Antibody variants against a heme-binding protein from Halanaerobiales

The target was a heme-binding protein from Halanaerobiales, or possibly one domain of it: MKITLDIAEKIAQKCVDKAEEINVPMIISIMGDDGRLIVFKKMNNALPVSIKISQAKAYTAYALKMRSDELGKLSQPGEMLYGIDTVCDDIVLFGGGIPLKVKGELVGSIGVSGGSVEEDMTVAEAGEEFFNNRYTSN

The starting antibody Fv, numbered sequentially along each chain, was: VH: EVQLVQSGAEVKKPGSSVKVSCKASGYTFRKYDISWVRQAPGQGLEWMGEILPSEGSAYYAQKFQGRVTITADESTSTAYMELSSLRSEDTAVYYCAREDYSDSAFDYWGQGTLVTVSS VL: NFMLTQPHSVSESPGKTVTISCTRSSGFIGESPVQWYQQRPGSAPTTVIYRNNKRASGVPDRFSGSIDSSSNSASLTISGLKTEDEADYYCQSYDFDLSGVVFGGGTKLTVL

In silico complex, binder last:
């Protein structure tokens, strides 16, 4: 099961709509099950650094198959994955990356950057909610 | 309070086109998908396609690809479905319906628009 | 792409239980959520069940939905059948590969 361009575009637009609702310009990256970019959306006036960070957040969620904020908790000094970002490029240790899974299998990922970590997660979660509610059986 | 109000019934000749409107009110139009679903007399429901107004791109059932165009105008909160190269088999009631992925799926439907294709 | 097949009609007496099936032709019924709609003559459909087994607001508890992996089908079950339940019923699901919506052929429920 692979995320098509059509599905990725809708996920990204749900993220954009949420970002507009909270009035924070964001950059949204949607990746497939291969960790490669399908959709990239840069809202007007989004922070330039978020061009790289949104993609790194999506990659992190793909590569670790977990939310980037969850990875962050496991990567603090004294935790088992401390230093993972010094060994692996493109790993982000804070929120805004969410894996997309169907029946436990990774099918893609979302990366959102542009605001606070909490704002980035709120926007990413809007895309995740759309995907889960339409395409996963609970 | 959510309402979808469609344009009136139409009688068309084979080979022509029809454009049905669906005016939405009572909710944030741009945030919900609108689908078009038709029902021939005595037959079942047949999905034609959808649009998310904020995205602006439509997605079509394979059967209608190339004959149907679905659009949305955010300034008037109105969705449109245009079906070209009409045949007698296209005689049906055409519905617009809002989709809420978090609750009730197709939760609000327009009243339906009868399109009759006859020579 | 897949089809959803429903019986053309079912009938049962008031107070009894009826089950309407919805069989998926390819892939697995559990891949995507199944919805059920009720349609009375001359009216647009209304949602009774969404996401396999959740009742829409205002729908009586005697309506329930289920999924059966072994027969690759969804079912709408109406217990304590009332004459007001006489209607056409449609199942609906999503085709992930085509990014589309699929309706079943519909079932006419007659309450005798």

Every structure and every change in binding described here was predicted, and none was measured.

Mutating heavy-chain leucine 52 to glutamine was predicted to be very harmful. The leucine had rested against target Gln13, and without it the antibody could not be placed reliably. A nonpolar surface may have been needed here, which a polar amide could not supply. The starting antibody remained the working design.

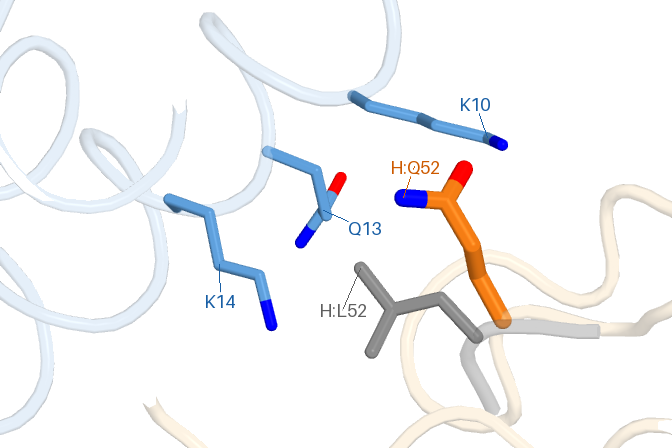
Heavy-chain leucine 52 (gray) to glutamine (orange) is shown with target Lys10, Gln13 and Lys14 (blue). Only one of the repeated predictions is pictured each time, with dashes for its possible hydrogen bonds; the text follows the consensus of the predictions, so the two can differ.

Heavy-chain glutamate 55 to tyrosine was predicted to be harmless but brought no gain, and was not kept. Glutamate had touched target Gln13 while lying near the like-charged target Glu9. Tyrosine packed against both, but heavy-chain Tyr59 lost contact with target Lys10, perhaps offsetting the relief from repulsion.

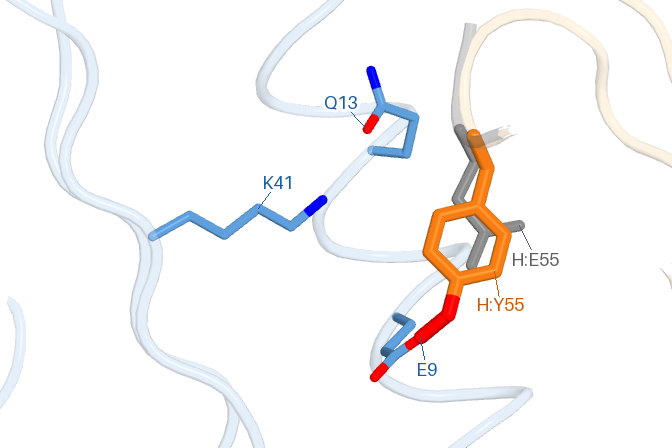
Heavy-chain glutamate 55 to tyrosine is shown with target Glu9, Gln13 and Lys41.

A design combining light-chain serine 32 to leucine with light-chain arginine 51 to threonine was strongly disfavored by the calculation. Serine had only grazed target Ser137, whereas arginine had both hydrogen-bonded to and packed against target Asn133. No dependable binding arrangement emerged, and the effects of the mutations could not be separated.

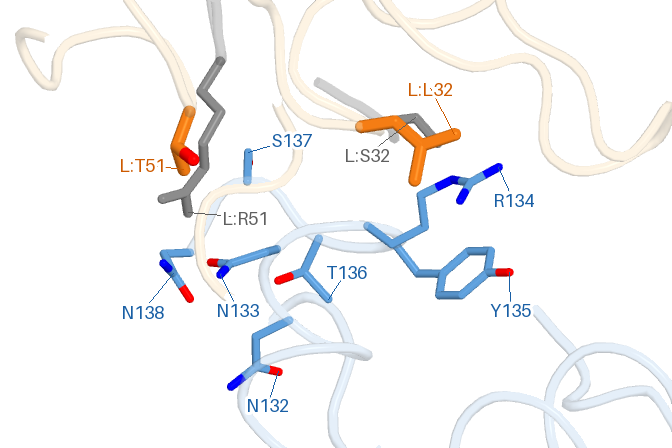
Light-chain serine 32 to leucine and arginine 51 to threonine are shown with target Asn132 through Asn138.

Light-chain glutamate 31 to arginine was predicted to destabilize the complex greatly. Glutamate had made only glancing contact with target Lys103, Tyr135 and Ser137, too little to explain the result. A positive charge near that lysine may have been repelled, but the mutant's position was too uncertain to tell.

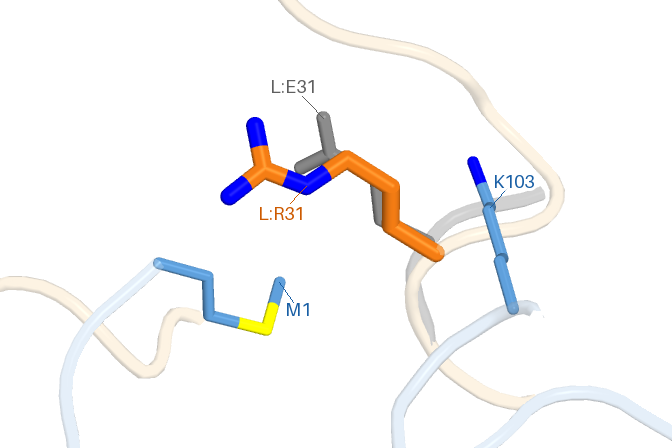
Light-chain glutamate 31 to arginine is overlaid on the earlier pose, with target Met1 and Lys103.

Heavy-chain arginine 30 to asparagine was predicted to be tolerated, with little change either way. Salt bridges to target Asp17 and Glu20 gave way to a faint contact with Asp17, while heavy-chain Lys31 gained a hydrogen bond to that aspartate's backbone. The bridges seemed dispensable or readily compensated. The working design kept its arginine.

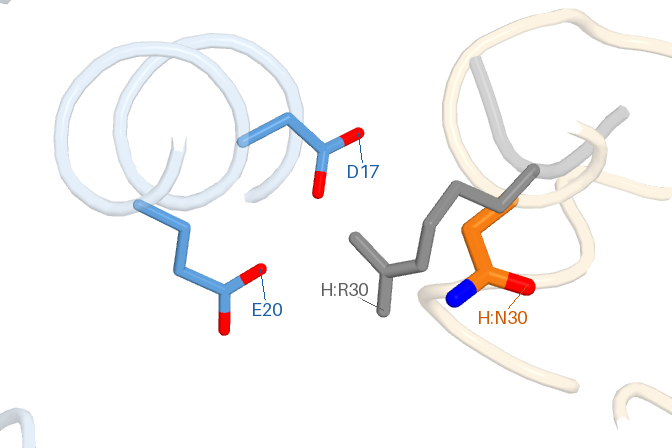
Heavy-chain arginine 30 to asparagine is shown with target Asp17 and Glu20.

Changing heavy-chain aspartate 33 to glutamine was predicted to be severely damaging. Aspartate had formed a salt bridge with target Lys10, and the longer, neutral glutamine yielded no trustworthy model of the complex. This suggested that a short acidic side chain was important opposite the target's lysines.

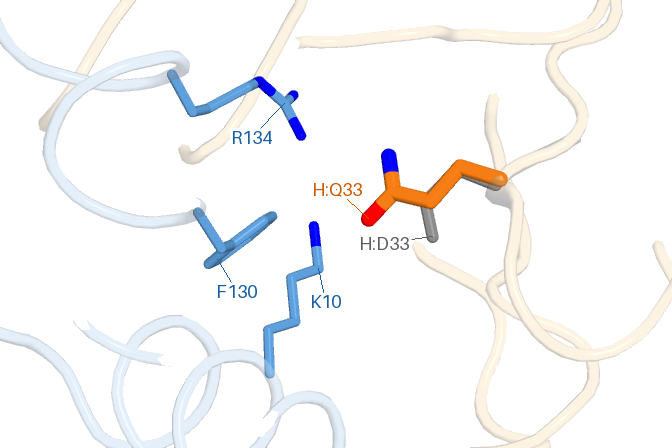
Heavy-chain aspartate 33 to glutamine is shown with target Lys10, Phe130 and Arg134.

The calculation strongly disfavored heavy-chain serine 54 to leucine. Serine had fitted against target Gln13 and hydrogen-bonded to target Asp17, but the mutant had no well-defined placement. Leucine lacked the hydroxyl for that bond and probably brought too much bulk to a polar helix surface.

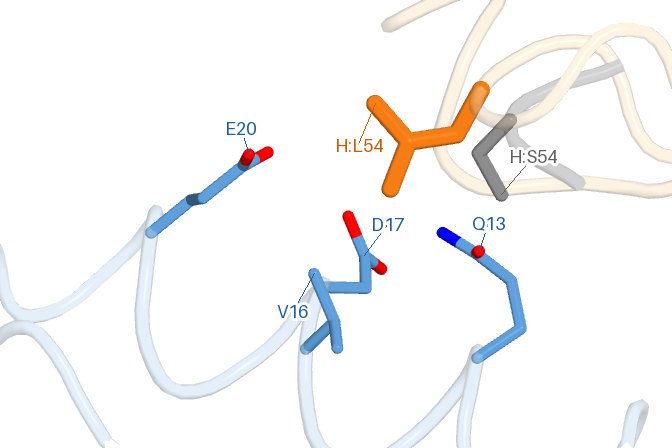
Heavy-chain serine 54 to leucine is shown with target Gln13, Val16, Asp17 and Glu20.

Light-chain arginine 51 to tyrosine was predicted to be very harmful. No reliable structure showed what became of the hydrogen bond and packing with target Asn133. Both designs lacking this arginine had fared badly, suggesting that its flexible reach and hydrogen-bond donors were hard to replace.

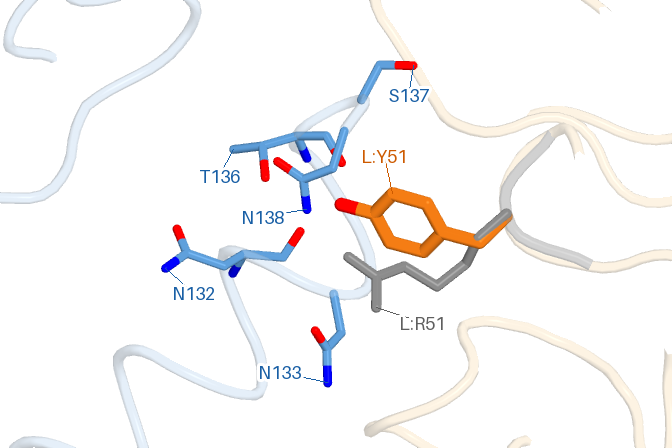
Light-chain arginine 51 to tyrosine is overlaid on the earlier pose, with target Asn132, Asn133 and Thr136 through Asn138.

Heavy-chain aspartate 103 to isoleucine was predicted to be helpful and entered the working design. Neither side chain made lasting contact with the target. Elsewhere, light-chain Arg51 gained a hydrogen bond to the backbone of target Thr136, and light-chain Ser99 settled against target Ile7. The benefit was presumably indirect, through loop shape or the removal of a charge.

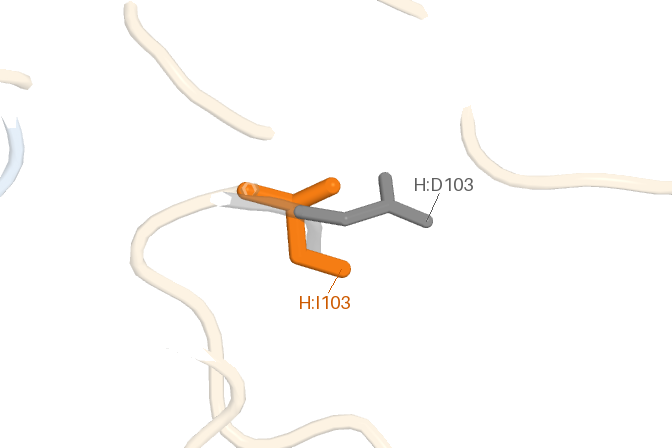
Heavy-chain aspartate 103 to isoleucine is shown, with no target residue near enough to draw.

Light-chain phenylalanine 28 to leucine was predicted to be harmless but no improvement, and was not retained. The ring had lain against target Lys103, which leucine scarcely reached. Heavy-chain Lys31 lost its backbone hydrogen bond to target Lys14, and light-chain Ser99 left target Ile7. These contacts apparently contributed little.

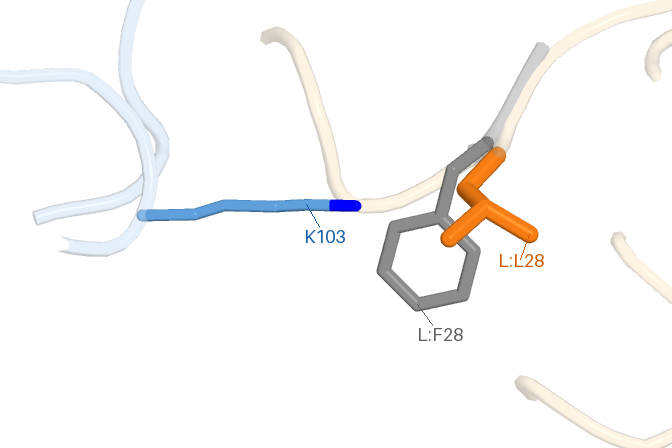
Light-chain phenylalanine 28 to leucine is shown with target Lys103.

Together, heavy-chain glutamate 99 to arginine and light-chain phenylalanine 28 to tryptophan were predicted to destabilize the complex severely. The antibody adopted a different pose, in which a hydrogen bond to target Asn133 replaced the glutamate's salt bridge with target Arg134. Tryptophan lost the ring's contact with target Lys103. Reversing the charge opposite an arginine was a plausible cause, though it was not tested alone.

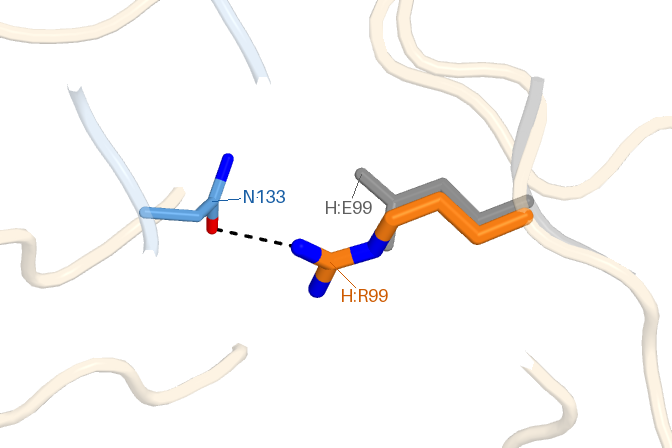
Heavy-chain glutamate 99 to arginine is shown with target Asn133, the old antibody overlaid on the new pose.

Light-chain phenylalanine 96 to isoleucine was predicted to be damaging. The ring had nestled among target Met1, Lys2, Ile3, Ile7, Phe131 and Tyr135. Isoleucine reached only Met1, Ile7 and Tyr135 of that group, and light-chain Ser99 lost contact with target Ile7. This largely hydrophobic patch appeared to need a broad side chain as well as a nonpolar one.

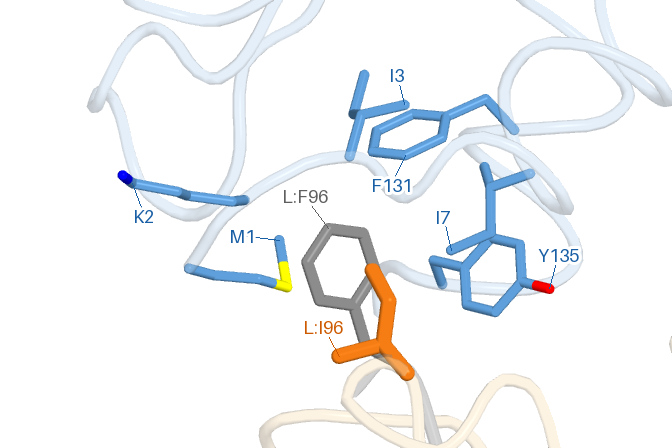
Light-chain phenylalanine 96 to isoleucine is shown with target Met1, Lys2, Ile3, Ile7, Phe131 and Tyr135.

Heavy-chain serine 104 to glycine, paired with light-chain proline 33 to threonine, was strongly favored by the calculation, and both joined the working design. Glycine gave up the serine's hydrogen bond to the backbone of target Asn133. Threonine preserved the proline's packing against target Arg134 and hydrogen-bonded to the backbone of target Asn133 and Arg134. It also bonded backbone to backbone with that arginine, plausibly using the amide hydrogen that proline lacked.

Light-chain Arg51 exchanged its bonds to the backbone of target Asn133 and Thr136 for one to the asparagine's side chain. Light-chain Phe96 reached target Val107, while light-chain Ser99 left target Ile7. The threonine's bonds offered a likely explanation, but glycine's flexibility may also have helped, and neither mutation could be credited alone.

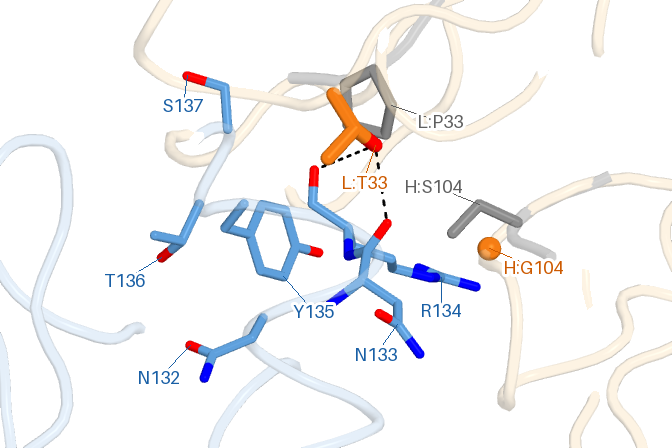
Light-chain proline 33 to threonine and heavy-chain serine 104 to glycine are shown with target Asn132 through Ser137.

Heavy-chain serine 54 to glutamate with light-chain glycine 30 to lysine was predicted to be harmful. Glutamate hydrogen-bonded to target Gln13 but lost the serine's bond to target Asp17, placing a negative charge near that residue and target Glu20. The light-chain backbone bond moved from target Ser137 to Thr136. Heavy-chain salt bridges to target Lys14 and Glu21 disappeared, although one formed with target Lys41. Repulsion among the acids may have contributed, but the pairing left the cause open.

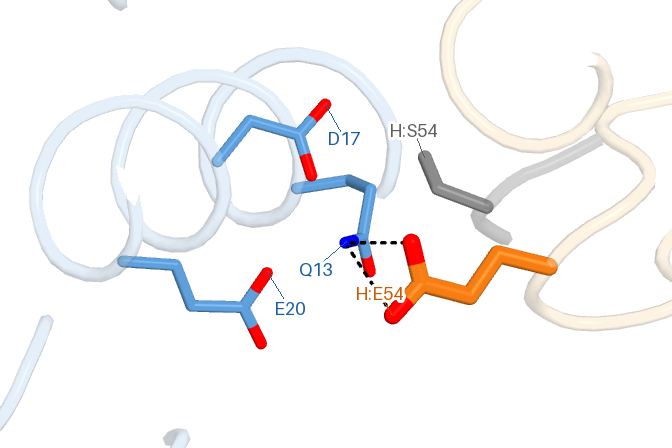
Heavy-chain serine 54 to glutamate is shown with target Gln13, Asp17 and Glu20.

Heavy-chain glutamate 55 to serine was predicted to be advantageous and was carried into the working design. Serine stayed against target Gln13 without presenting a like charge to target Glu9. Heavy-chain Ser54 traded packing for a hydrogen bond with target Gln13, and the backbone of light-chain Ser99 bonded to target Lys10. Salt bridges from heavy-chain Arg30 to target Asp17 and from heavy-chain Asp33 to target Lys10 were lost. Since tyrosine had removed the same charge without benefit in an earlier design, small size probably mattered too.

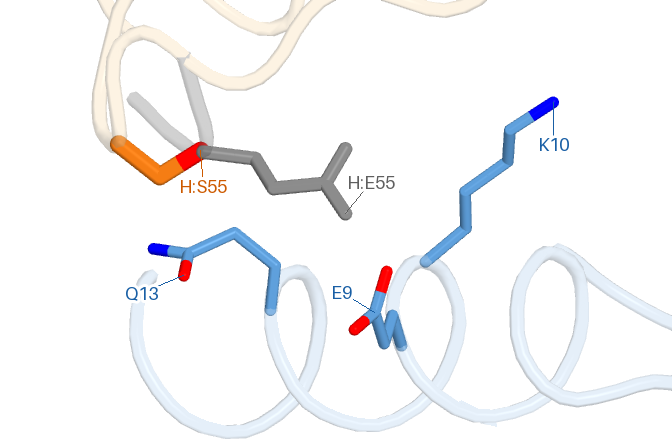
Heavy-chain glutamate 55 to serine is shown with target Glu9, Lys10 and Gln13.

A design carrying heavy-chain leucine 52 to glutamate and light-chain tyrosine 94 to asparagine was predicted to be highly damaging. Glutamate kept contact with target Gln13 and gained a salt bridge with target Lys14, but no longer packed against target Lys10. Asparagine stayed against target Arg134 and Tyr135 and added hydrogen bonds to the arginine. However, light-chain Thr33 lost its packing and backbone pairing with that arginine, and heavy-chain Tyr59 lost its hydrogen bond to target Glu9. The new polar contacts apparently could not repay these losses, though either mutation might have been responsible.

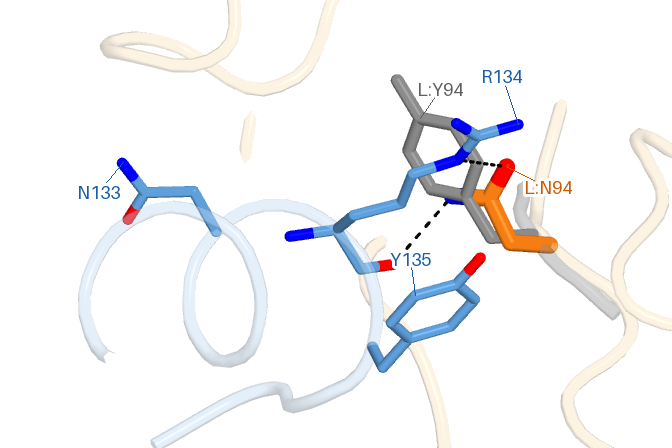
Light-chain tyrosine 94 to asparagine is shown with target Asn133, Arg134 and Tyr135.

The best design, strongly favored over the start by the calculation, carried heavy-chain Ser55, Ile103 and Gly104 with light-chain Thr33: VH: EVQLVQSGAEVKKPGSSVKVSCKASGYTFRKYDISWVRQAPGQGLEWMGEILPSSGSAYYAQKFQGRVTITADESTSTAYMELSSLRSEDTAVYYCAREDYSIGAFDYWGQGTLVTVSS VL: NFMLTQPHSVSESPGKTVTISCTRSSGFIGESTVQWYQQRPGSAPTTVIYRNNKRASGVPDRFSGSIDSSSNSASLTISGLKTEDEADYYCQSYDFDLSGVVFGGGTKLTVL

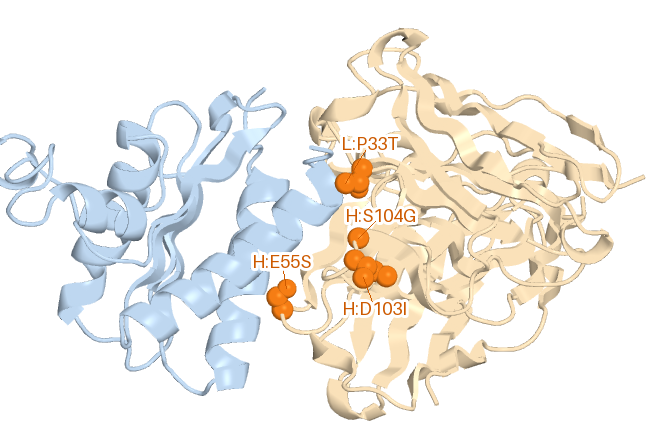
The final complex is shown with the target pale blue, the antibody pale orange and the changed side chains as orange spheres.

Along the target helix bearing Lys10, Gln13 and Asp17, the predictions favored nonpolar heavy-chain Leu52 beside small, neutral serines at heavy-chain positions 54 and 55. Acids met the target's positive charges: heavy-chain Asp33 paired with target Lys14, heavy-chain Glu99 with target Arg134, and the never-mutated heavy-chain Glu50 with target Lys10 and Arg134. Around target Asn133 and Arg134, the favored arrangement combined hydrogen bonds from light-chain Arg51 and Thr33 with packing by light-chain Tyr94, accompanied by heavy-chain Ile103 and Gly104. The hydrophobic patch around target Ile7 and Phe131 was better served by an aromatic ring at light-chain position 96.

The predictions left latitude at heavy-chain position 30 and light-chain position 28. In the heavy chain, they argued against a polar residue at 52, bulk or negative charge at 54, and loss of the acid at 33 or, less certainly, 99. In the light chain, the changes to avoid were an arginine at 31, replacement of Arg51 and a smaller side chain at 96.